# Reading an antibody interface on HypA, edit by edit

The binder covers a patch of strands and loops on the hydrogenase maturation factor HypA from Actinomycetes. This surface mixes nonpolar side chains with charges of both signs, and includes a loop rich in exposed backbone groups.

Target sequence: MHELGITQGIAEAVLDAVADARVTCVHLEIGRLSGVVADSVRFCFDLVAEGTALEGARLEIAEPAGWGACRDCGNEFDVTGPIALCRCGGGDVAVLAGRELRIRSVEVE

Starting antibody Fv: VH: QVQLVQSGAEVKKPGASVKVSCKAFGYTFTERPIHWVRQAPGQGLEWVGWIIPLDGTTNYAQKFQGRVTMTRDTSISTAYMELSRLRSDDTAVYYCARLPPGIEARVIWGQGTMVTVSS VL: DIQMTQSPSSVSASVGDRVTIACRASESVNKSLNWYQQRPGKAPQLLIYAASNLLSGVPSRFSGSGSGTDFTLTINSLQPEDFATYYCQQDAYKTRTFGGGTKLEIK

Here is the predicted structure of the unmutated complex.
């Protein structure tokens, strides 16, 4: 499963960063344009965390919306799919948000 | 909270240049275009240009083409507007701003920077 | 750059009056027209975006209409806080253009 591999990578990065500290919360950003399903990551996290310093930790996931700016007319708008078209008809769009896949922060005891 | 904080007032002589800074707080600087708008004392609003901080793409009002340069430093979340060959009618308050994209509910203005051009 | 022409440049009105402000674009901007209110000494505040959409928190006495080149801002039943300068602004093209402003003064 794509999300299992991603979740394993996240857990490894957190465990490497916190040494032996007990983790109470992991804050993720999974953008709506990332291609990653947040609910699948939540499910995988419970499995991956078992038996580690992450066991029992809360997982908080922000899901930033897609956001773009048209390089032709300068308008900003929501990007909801793989093809971004400005209302001016332009397709030269800078995707400014929504592709995030990262650890925002970690809380420890 | 989201905030744009600008550099202080400037007094310049005709022919000089001015560079105004605009530092972003409370959001990821590269997520939104920055616009520059000026207002001469007792006059209307005049759009100067925009920059997309992510890649540095700019566009300027025709009136300012060739005299204005907009840049940014993403490492310090700061946008810049430089206006050259100043003349007395460039005397104005200069604002940096996040302007509406149609459905965006929040417009954010910097506090403004007074630039005075006098001999 | 397209031209945005506002009329009138100023208007005197009383509390309770209905006021209409016009904005004309030199080329079609479709619905890409915003309205701002600016009180003295303050930065402008967005009222209406995309010709007719009221920003959250803006009183319902404000309304916008129009498409293409001709737009209006209407204020029904003026209140004391509405005495300000109003600007239209197009965002249909690479550049933005503000109208010249309409100053609304108490009679």
């Amino acid at each position: 499963m794509h999300e299992l591999g991603i979740t394993q990578g996240i857990a490894e990065a957190v465990l490497d960063a916190v040494a032996d500290a007990r983790v109470t919360c992991v804050h993720l950003e999974i953008g709506r344009l990332s291609g990653v399903v947040a609910d699948s990551v939540r499910f995988c996290f419970d499995l991956v965390a078992e038996g580690t310093a992450l066991e029992g930790a809360r997982l908080e996931i922000a899901e930033p919306a897609g956001w773009g700016a048209c390089r032709d007319c300068g308008n900003e708008f929501d990007v909801t799919g793989p093809i971004a078209l400005c209302r001016c008809g332009g397709g030269d769009v800078a995707v400014l948000a929504g592709r995030e896949l990262r650890i925002r922060s970690v809380e420890v005891e | 909270q989201v905030q744009l904080v600008q550099s202080g007032a400037e007094v310049k002589k005709p022919g000089a240049s001015v560079k105004v800074s605009c530092k972003a707080f409370g959001y990821t600087f590269t997520e939104r275009p920055i616009h520059w708008v000026r207002q001469a004392p007792g006059q209307g609003l005049e759009w100067v240009g925009w920059i997309i901080p992510l890649d540095g793409t700019t566009n300027y009002a025709q009136k300012f083409q060739g005299r204005v340069t907009m840049t940014r430093d993403t490492s310090i979340s700061t946008a810049y507007m430089e206006l050259s060959r100043l003349r007395s009618d460039d005397t104005a308050v200069y604002y940096c701003a996040r302007l509406p994209p149609g459905i965006e509910a929040r417009v954010i203005w910097g506090q403004g920077t007074m630039v005075t051009v006098s001999s | 750059d397209i031209q945005m022409t506002q009329s009138p440049s100023s208007v005197s009105a009383s509390v309770g009056d209905r006021v209409t402000i016009a904005c004309r674009a030199s080329e079609s901007v479709n619905k890409s027209l915003n309205w701002y209110q600016q009180r003295p000494g303050k930065a402008p505040q967005l009222l209406i975006y995309a010709a007719s959409n009221l920003l959250s928190g803006v009183p319902s006495r404000f309304s916008g209409s129009g498409s293409g080149t001709d737009f209006t801002l209407t204020i029904n039943s003026l209140q004391p806080e509405d005495f300000a300068t109003y600007y239209c602004q197009q965002d249909a093209y690479k550049t933005r253009t503000f109208g010249g402003g309409t100053k609304l003064e108490i009679k």

Every structure and binding outcome here is a computed prediction, and none comes from an experiment. Binder residues carry the label VH or VL, while unlabelled residues belong to the target. Numbering runs sequentially along each chain, without an antibody scheme.

Each round edits the baseline, the best design so far. Its edits are carried forward only if the variant ranks higher.

## CDR-L3 and the first loop of each chain

Round 1 makes VL K94L in CDR-L3, where the lysine only grazes D72 and C73. Predicted binding is far weaker. The variant cannot be placed reliably on the target. A positive charge near acidic D72 may help, but such light contacts do not explain so large a loss.

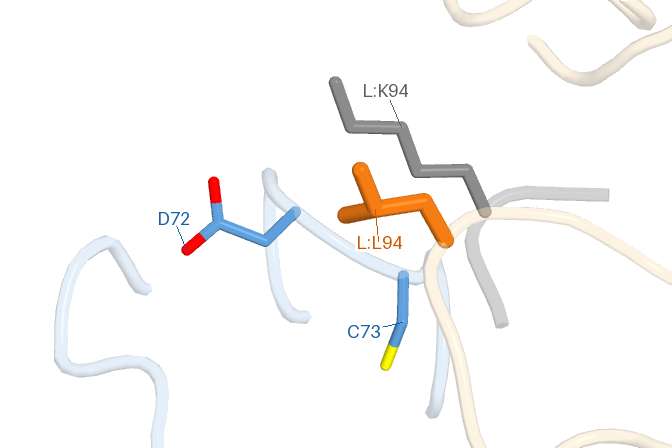
VL K94L beside target D72 and C73, with the old side chain in gray, the new one in orange and target residues in blue. In every panel, a dashed line is a polar contact in that particular model; the text counts only contacts that most of the models share.

Round 2 pairs VH E31Y with VL S32E. The CDR-H1 glutamate rests on A97, close to the like charge of E100, and the CDR-L1 serine hydrogen-bonds to R87. The variant ranks about the same, so the baseline stays.

VH Y31 lies against L96 and A97 and hydrogen-bonds to E100. VL E32 presses against R87 and forms a salt bridge with it, but VL D91 loses its own bridge to that arginine. The gains may be offset by this exchange of partners.

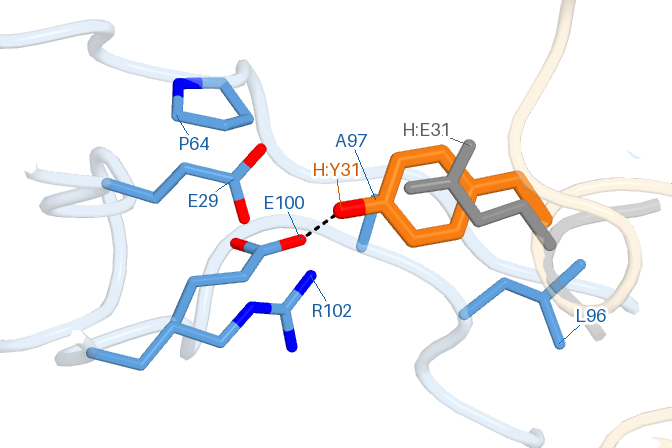
VH E31Y with nearby target residues, including L96, A97 and E100.

In round 3, VH R32F replaces a CDR-H1 arginine that lies against E76 and forms a salt bridge with it. The edit is predicted to impair binding. No dependable binding geometry emerges, and a plausible cause is that phenylalanine cannot pair with a carboxylate.

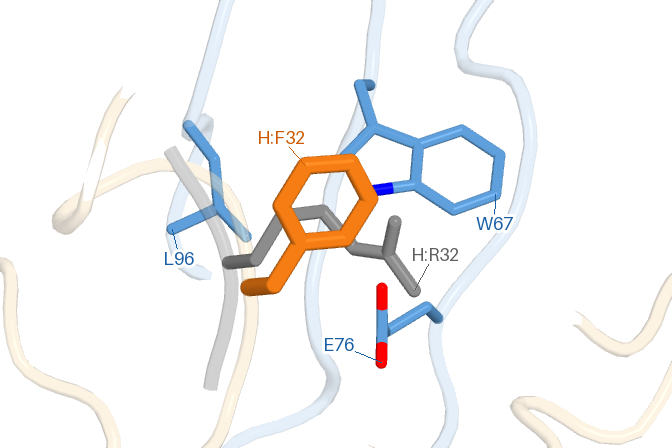
VH R32F near target W67, E76 and L96.

## CDR-H2 and its neighbours around the target's R71–N75 stretch

Round 4 combines VH D55S and VL R96L. The CDR-H2 aspartate forms a salt bridge with R71, while the CDR-L3 arginine hydrogen-bonds to N75 and the backbone of C73 and G74. The variant ranks far lower. Its contacts are uncertain, though serine lacks the charge and leucine's side chain has no hydrogen-bond donors. Either loss could be responsible.

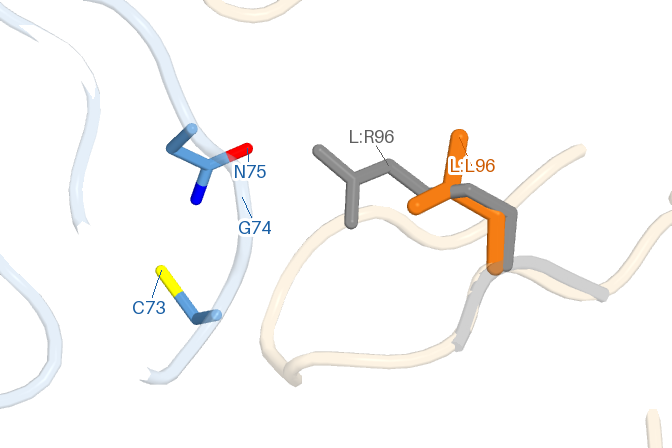
VL R96L, overlaid on the baseline's pose, with target C73, G74 and N75.

Round 5 tries VH R32K, at the arginine paired with E76, and VH T57P, at a CDR-H2 threonine resting on R71. Together they are predicted to diminish binding. The complex is too uncertain to read. Lysine keeps the charge without arginine's reach or flat bonding group, and proline restricts the backbone, so both are suspects.

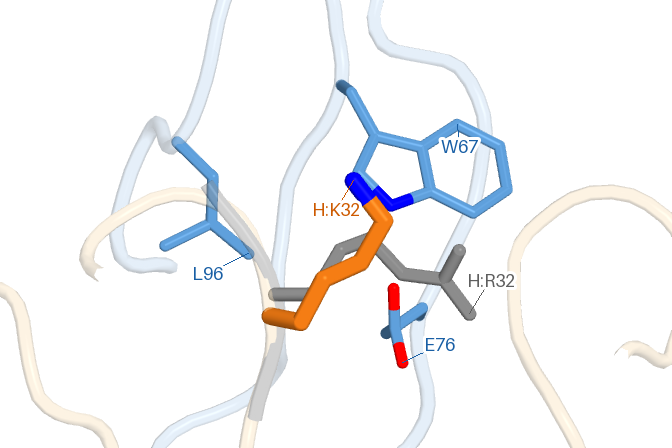
VH R32K near target W67, E76 and L96.

Round 6 makes VH I52L in CDR-H2, where isoleucine sits against A69 and R71. Predicted binding is weaker. The leucine's contacts cannot be trusted, but since the two residues are isomers, the result suggests that branching matters here as well as hydrophobicity.

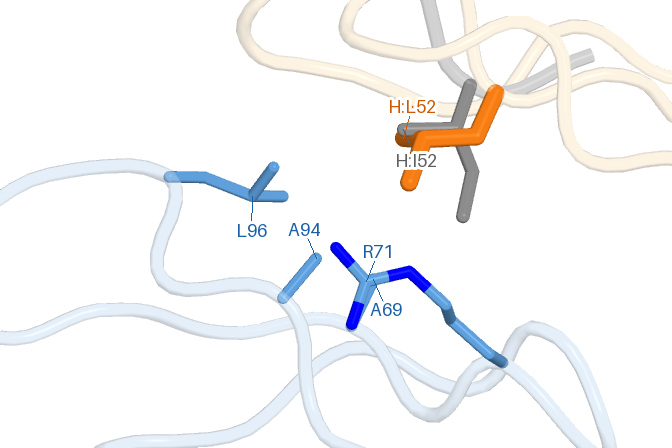
VH I52L among target A69, R71, A94 and L96.

Round 7 changes CDR-L3 with VL D91Y and VL K94I. The aspartate has a salt bridge to R87 and a backbone hydrogen bond with N75, and the lysine brushes D72 and C73. The pair is predicted to impair binding severely, and yields no reliable placement. Both variants with a nonpolar residue at VL 94 fare badly, which hints at a role for the lysine, although the lost aspartate may also count.

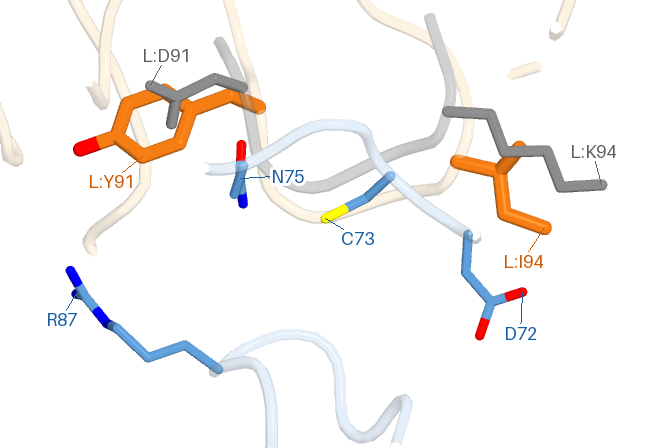
VL D91Y and VL K94I with target D72, C73, N75 and R87.

In round 8, VH T57N alone replaces the threonine that leans on R71. The variant ranks lower. Its geometry is unresolved, but threonine's compact, branched shape may suit the arginine's side chain better than a polar amide does.

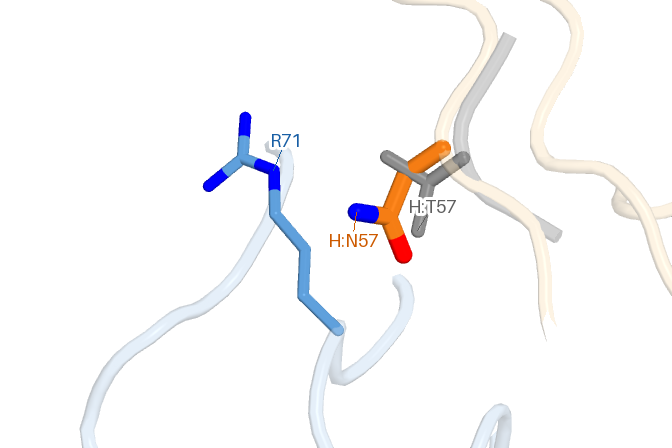
VH T57N beside target R71.

## The VH loops over the target's strands

Round 9 makes VH R32L at the salt-bridge partner of E76. Predicted binding is weaker, with no clear docking arrangement. Neither an aromatic nor an aliphatic side chain stands in for arginine, and the lysine variant also fell, albeit with a second edit. This baseline seems to favor arginine's particular mix of charge and shape.

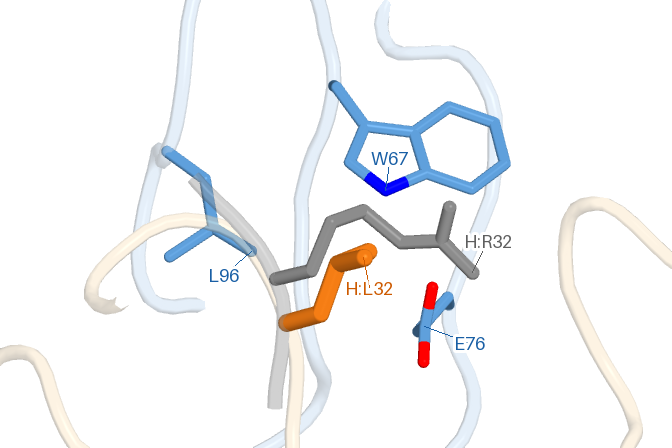
VH R32L near target W67, E76 and L96.

Round 10 brings VH T30R and VH E31K into CDR-H1. The threonine just reaches L96, and the glutamate contacts A97 near E100. The variant ranks far lower and gives no trustworthy contacts. Reversing a charge beside E100 looks attractive on paper, so the old contacts do not explain the result. Three consecutive positive residues may be too many for this loop.

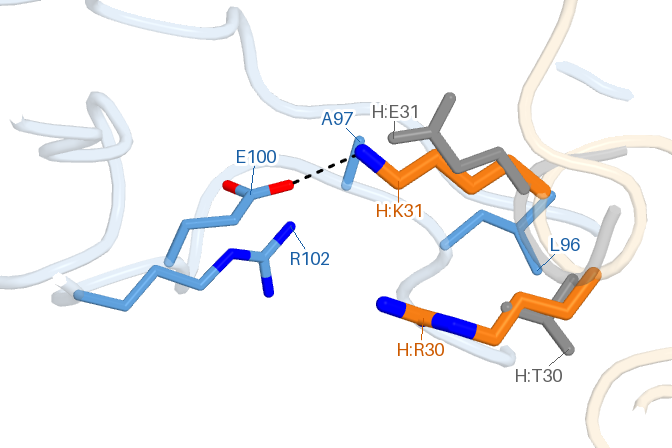
VH T30R and VH E31K with target L96, A97, E100 and R102.

Round 11 joins VH T57Q, at the R71 contact, with VH P101M, at a CDR-H3 proline nestled against W67 and E76. Predicted binding is much weaker. The new arrangement is uncertain. Removing proline could loosen the loop, but the glutamine may share the cost.

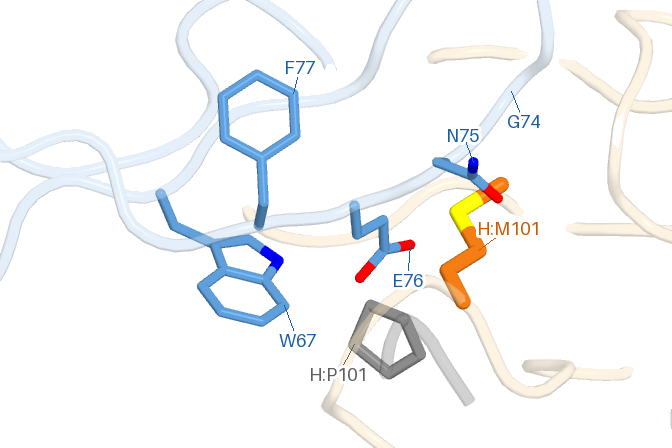
VH P101M with nearby target residues, including W67, N75 and E76.

Round 12 makes VH P33K and VH T57R. The CDR-H1 proline fits against A69 and E76, and the threonine against R71. These edits are predicted to diminish binding sharply. With no reliable structure, the reasons are tentative: lysine may be too long for the proline's space, and the new arginine may repel R71.

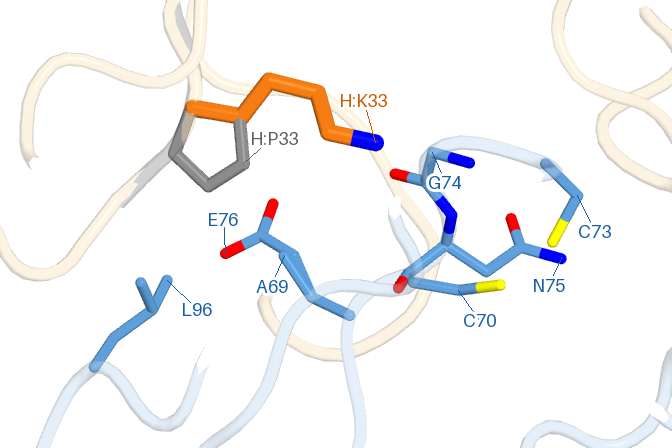
VH P33K, overlaid on the baseline's pose, with target residues including A69, G74 and E76.

Round 13 couples VH D55I, at the salt bridge to R71, with VH L99V, at a CDR-H3 leucine that skims E76. The variant ranks far lower and cannot be docked with confidence. Both variants lacking VH D55 fall steeply, which points to that bridge, though neither isolates it.

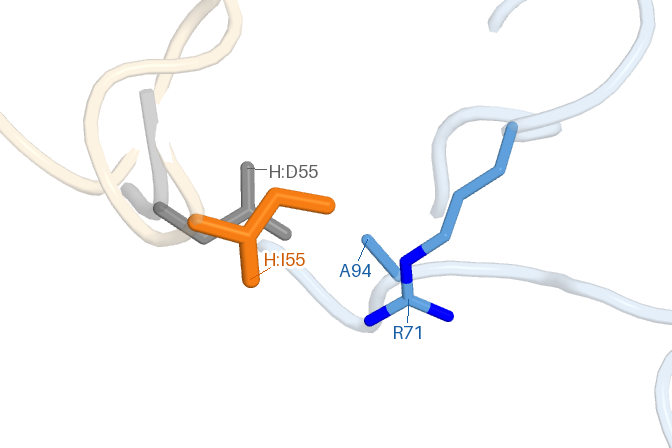
VH D55I near target R71 and A94.

## Facing the target's C73 and R87 loops

Round 14 combines VH W50Y and VL A92W. The CDR-H2 tryptophan covers R71, C73 and G74, while the CDR-L3 alanine lightly touches C73 and C88. The modelled interface improves, and this variant becomes the baseline.

VH Y50 stays against C73 and G74 and hydrogen-bonds to the backbone of R71, C73 and G74. VL W92 only grazes N75 and R87. Elsewhere, VH P101 loses its packing against E76, and VL D91 its backbone bond with N75. The tyrosine hydroxyl plausibly suits the exposed backbone, but neither edit can be credited alone.

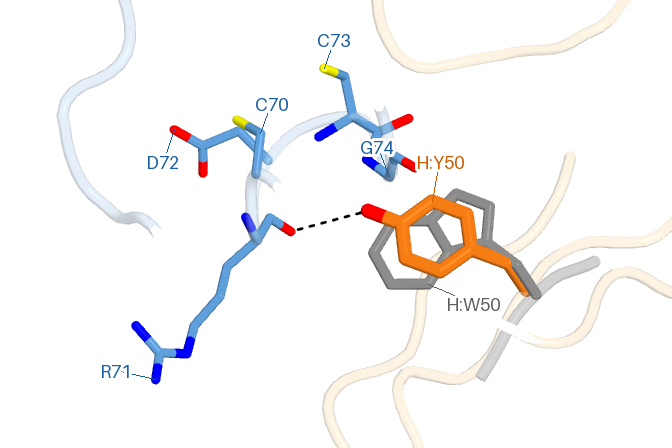
VH W50Y beside the target stretch from C70 to G74.

Round 15 applies VH Y50W and VL S32Y. The tyrosine being replaced bonds to the backbone of R71, C73 and G74, and the serine bonds to R87. The pair is predicted to boost binding. The new baseline differs from the start only by VL S32Y and VL A92W.

VH W50 again covers R71, C73 and G74, and VL Y32 lies against R87. VL W92 gains a backbone hydrogen bond with R87, and VH I52 regains contact with A69. The VL D91 salt bridge to R87 disappears, as does packing between VH P101 and N75. Aromatic rings often pair well with arginine, so the reorganized R87 site may outweigh the lost bonds, though the two edits are not separated.

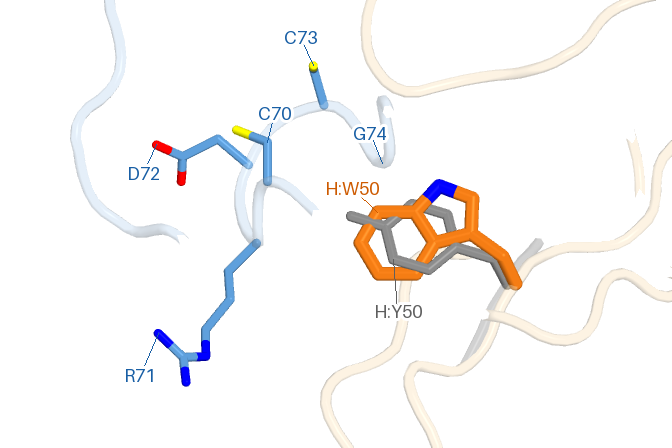
VH Y50W beside the target stretch from C70 to G74.

## CDR-H2 and CDR-H1 against target L96 and E76

Round 16 tests VH L54F and VH T57Q in CDR-H2, where leucine meets L96 and threonine meets R71. The modelled interface deteriorates, so neither edit is kept. VH F54 still contacts L96, but VH Q57 scarcely reaches R71, and VH W50 loses its packing there. Poorer support for R71 would fit the other VH T57 replacements, all in lower-ranking variants, although the phenylalanine may contribute.

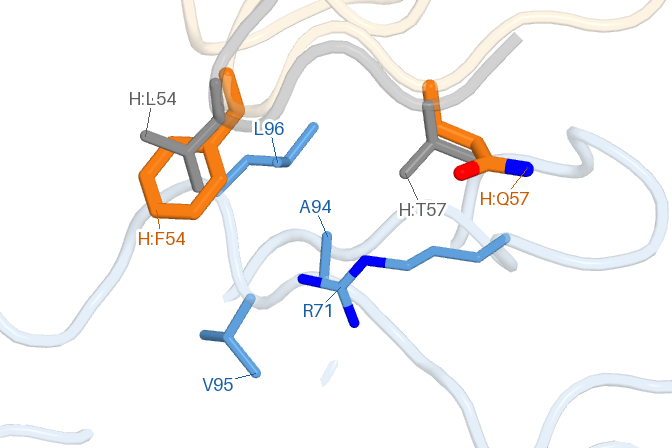
VH L54F and VH T57Q with target R71, A94, V95 and L96.

Round 17 makes VH P33V in CDR-H1, where proline now rests on E76. Predicted binding is stronger, and the edit joins the baseline.

VH V33 keeps that contact and adds a backbone hydrogen bond with E76. Unlike proline, valine has a backbone NH to donate, and it remains compact, which probably explains the gain. The improvement comes even though VH R32 loses its salt bridge to E76 and VH W50 its packing against R71. A contact that seems important in one baseline can be dispensable in another.

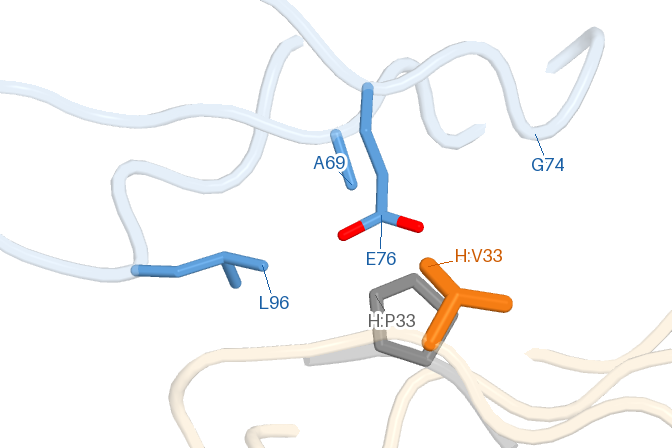
VH P33V among target A69, G74, E76 and L96.

## The interface as a whole

The best design is the round 17 variant, carrying VH P33V, VL S32Y and VL A92W. It ranks far higher than the start, and its interface is predicted with moderate confidence.

Final sequence: VH: QVQLVQSGAEVKKPGASVKVSCKAFGYTFTERVIHWVRQAPGQGLEWVGWIIPLDGTTNYAQKFQGRVTMTRDTSISTAYMELSRLRSDDTAVYYCARLPPGIEARVIWGQGTMVTVSS VL: DIQMTQSPSSVSASVGDRVTIACRASESVNKYLNWYQQRPGKAPQLLIYAASNLLSGVPSRFSGSGSGTDFTLTINSLQPEDFATYYCQQDWYKTRTFGGGTKLEIK

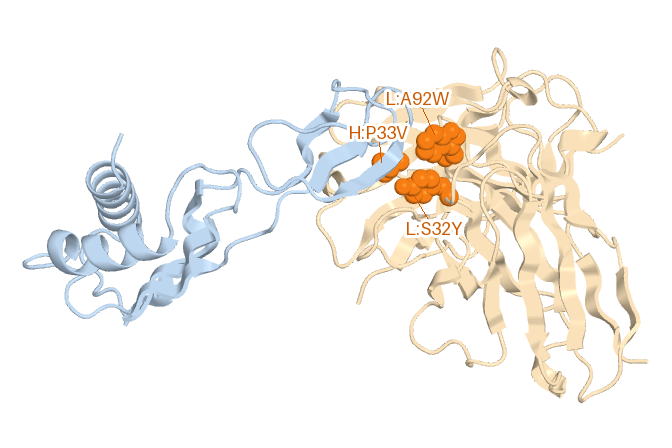
The final complex, with the target in pale blue, the binder in pale orange and side chains that differ from the start as orange spheres.

Along the target's strands, the predictions favor a compact residue at VH 33 whose backbone can bond with E76. They also favor arginine at VH 32, which ends up against W67, while VH L54 covers L96. Around R71, they favor branched VH I52 and VH T57 beside acidic VH D55.

The C73 loop is met by aromatic VH W50 and VL Y93, and by VL K94 and VL R96, which both bond to its backbone. At R87, the preferred combination is aromatic VL Y32 and VL W92, with backbone hydrogen bonds involving VL D91 and VL W92.

The predictions argue against leucine at VH 52 or VL 94, nonpolar residues at VH 32, and replacing VH T57. Less certainly, because the evidence comes from paired edits, they disfavor adding positive charge to CDR-H1 or giving up VH D55, VH P101, VL D91 or VL R96.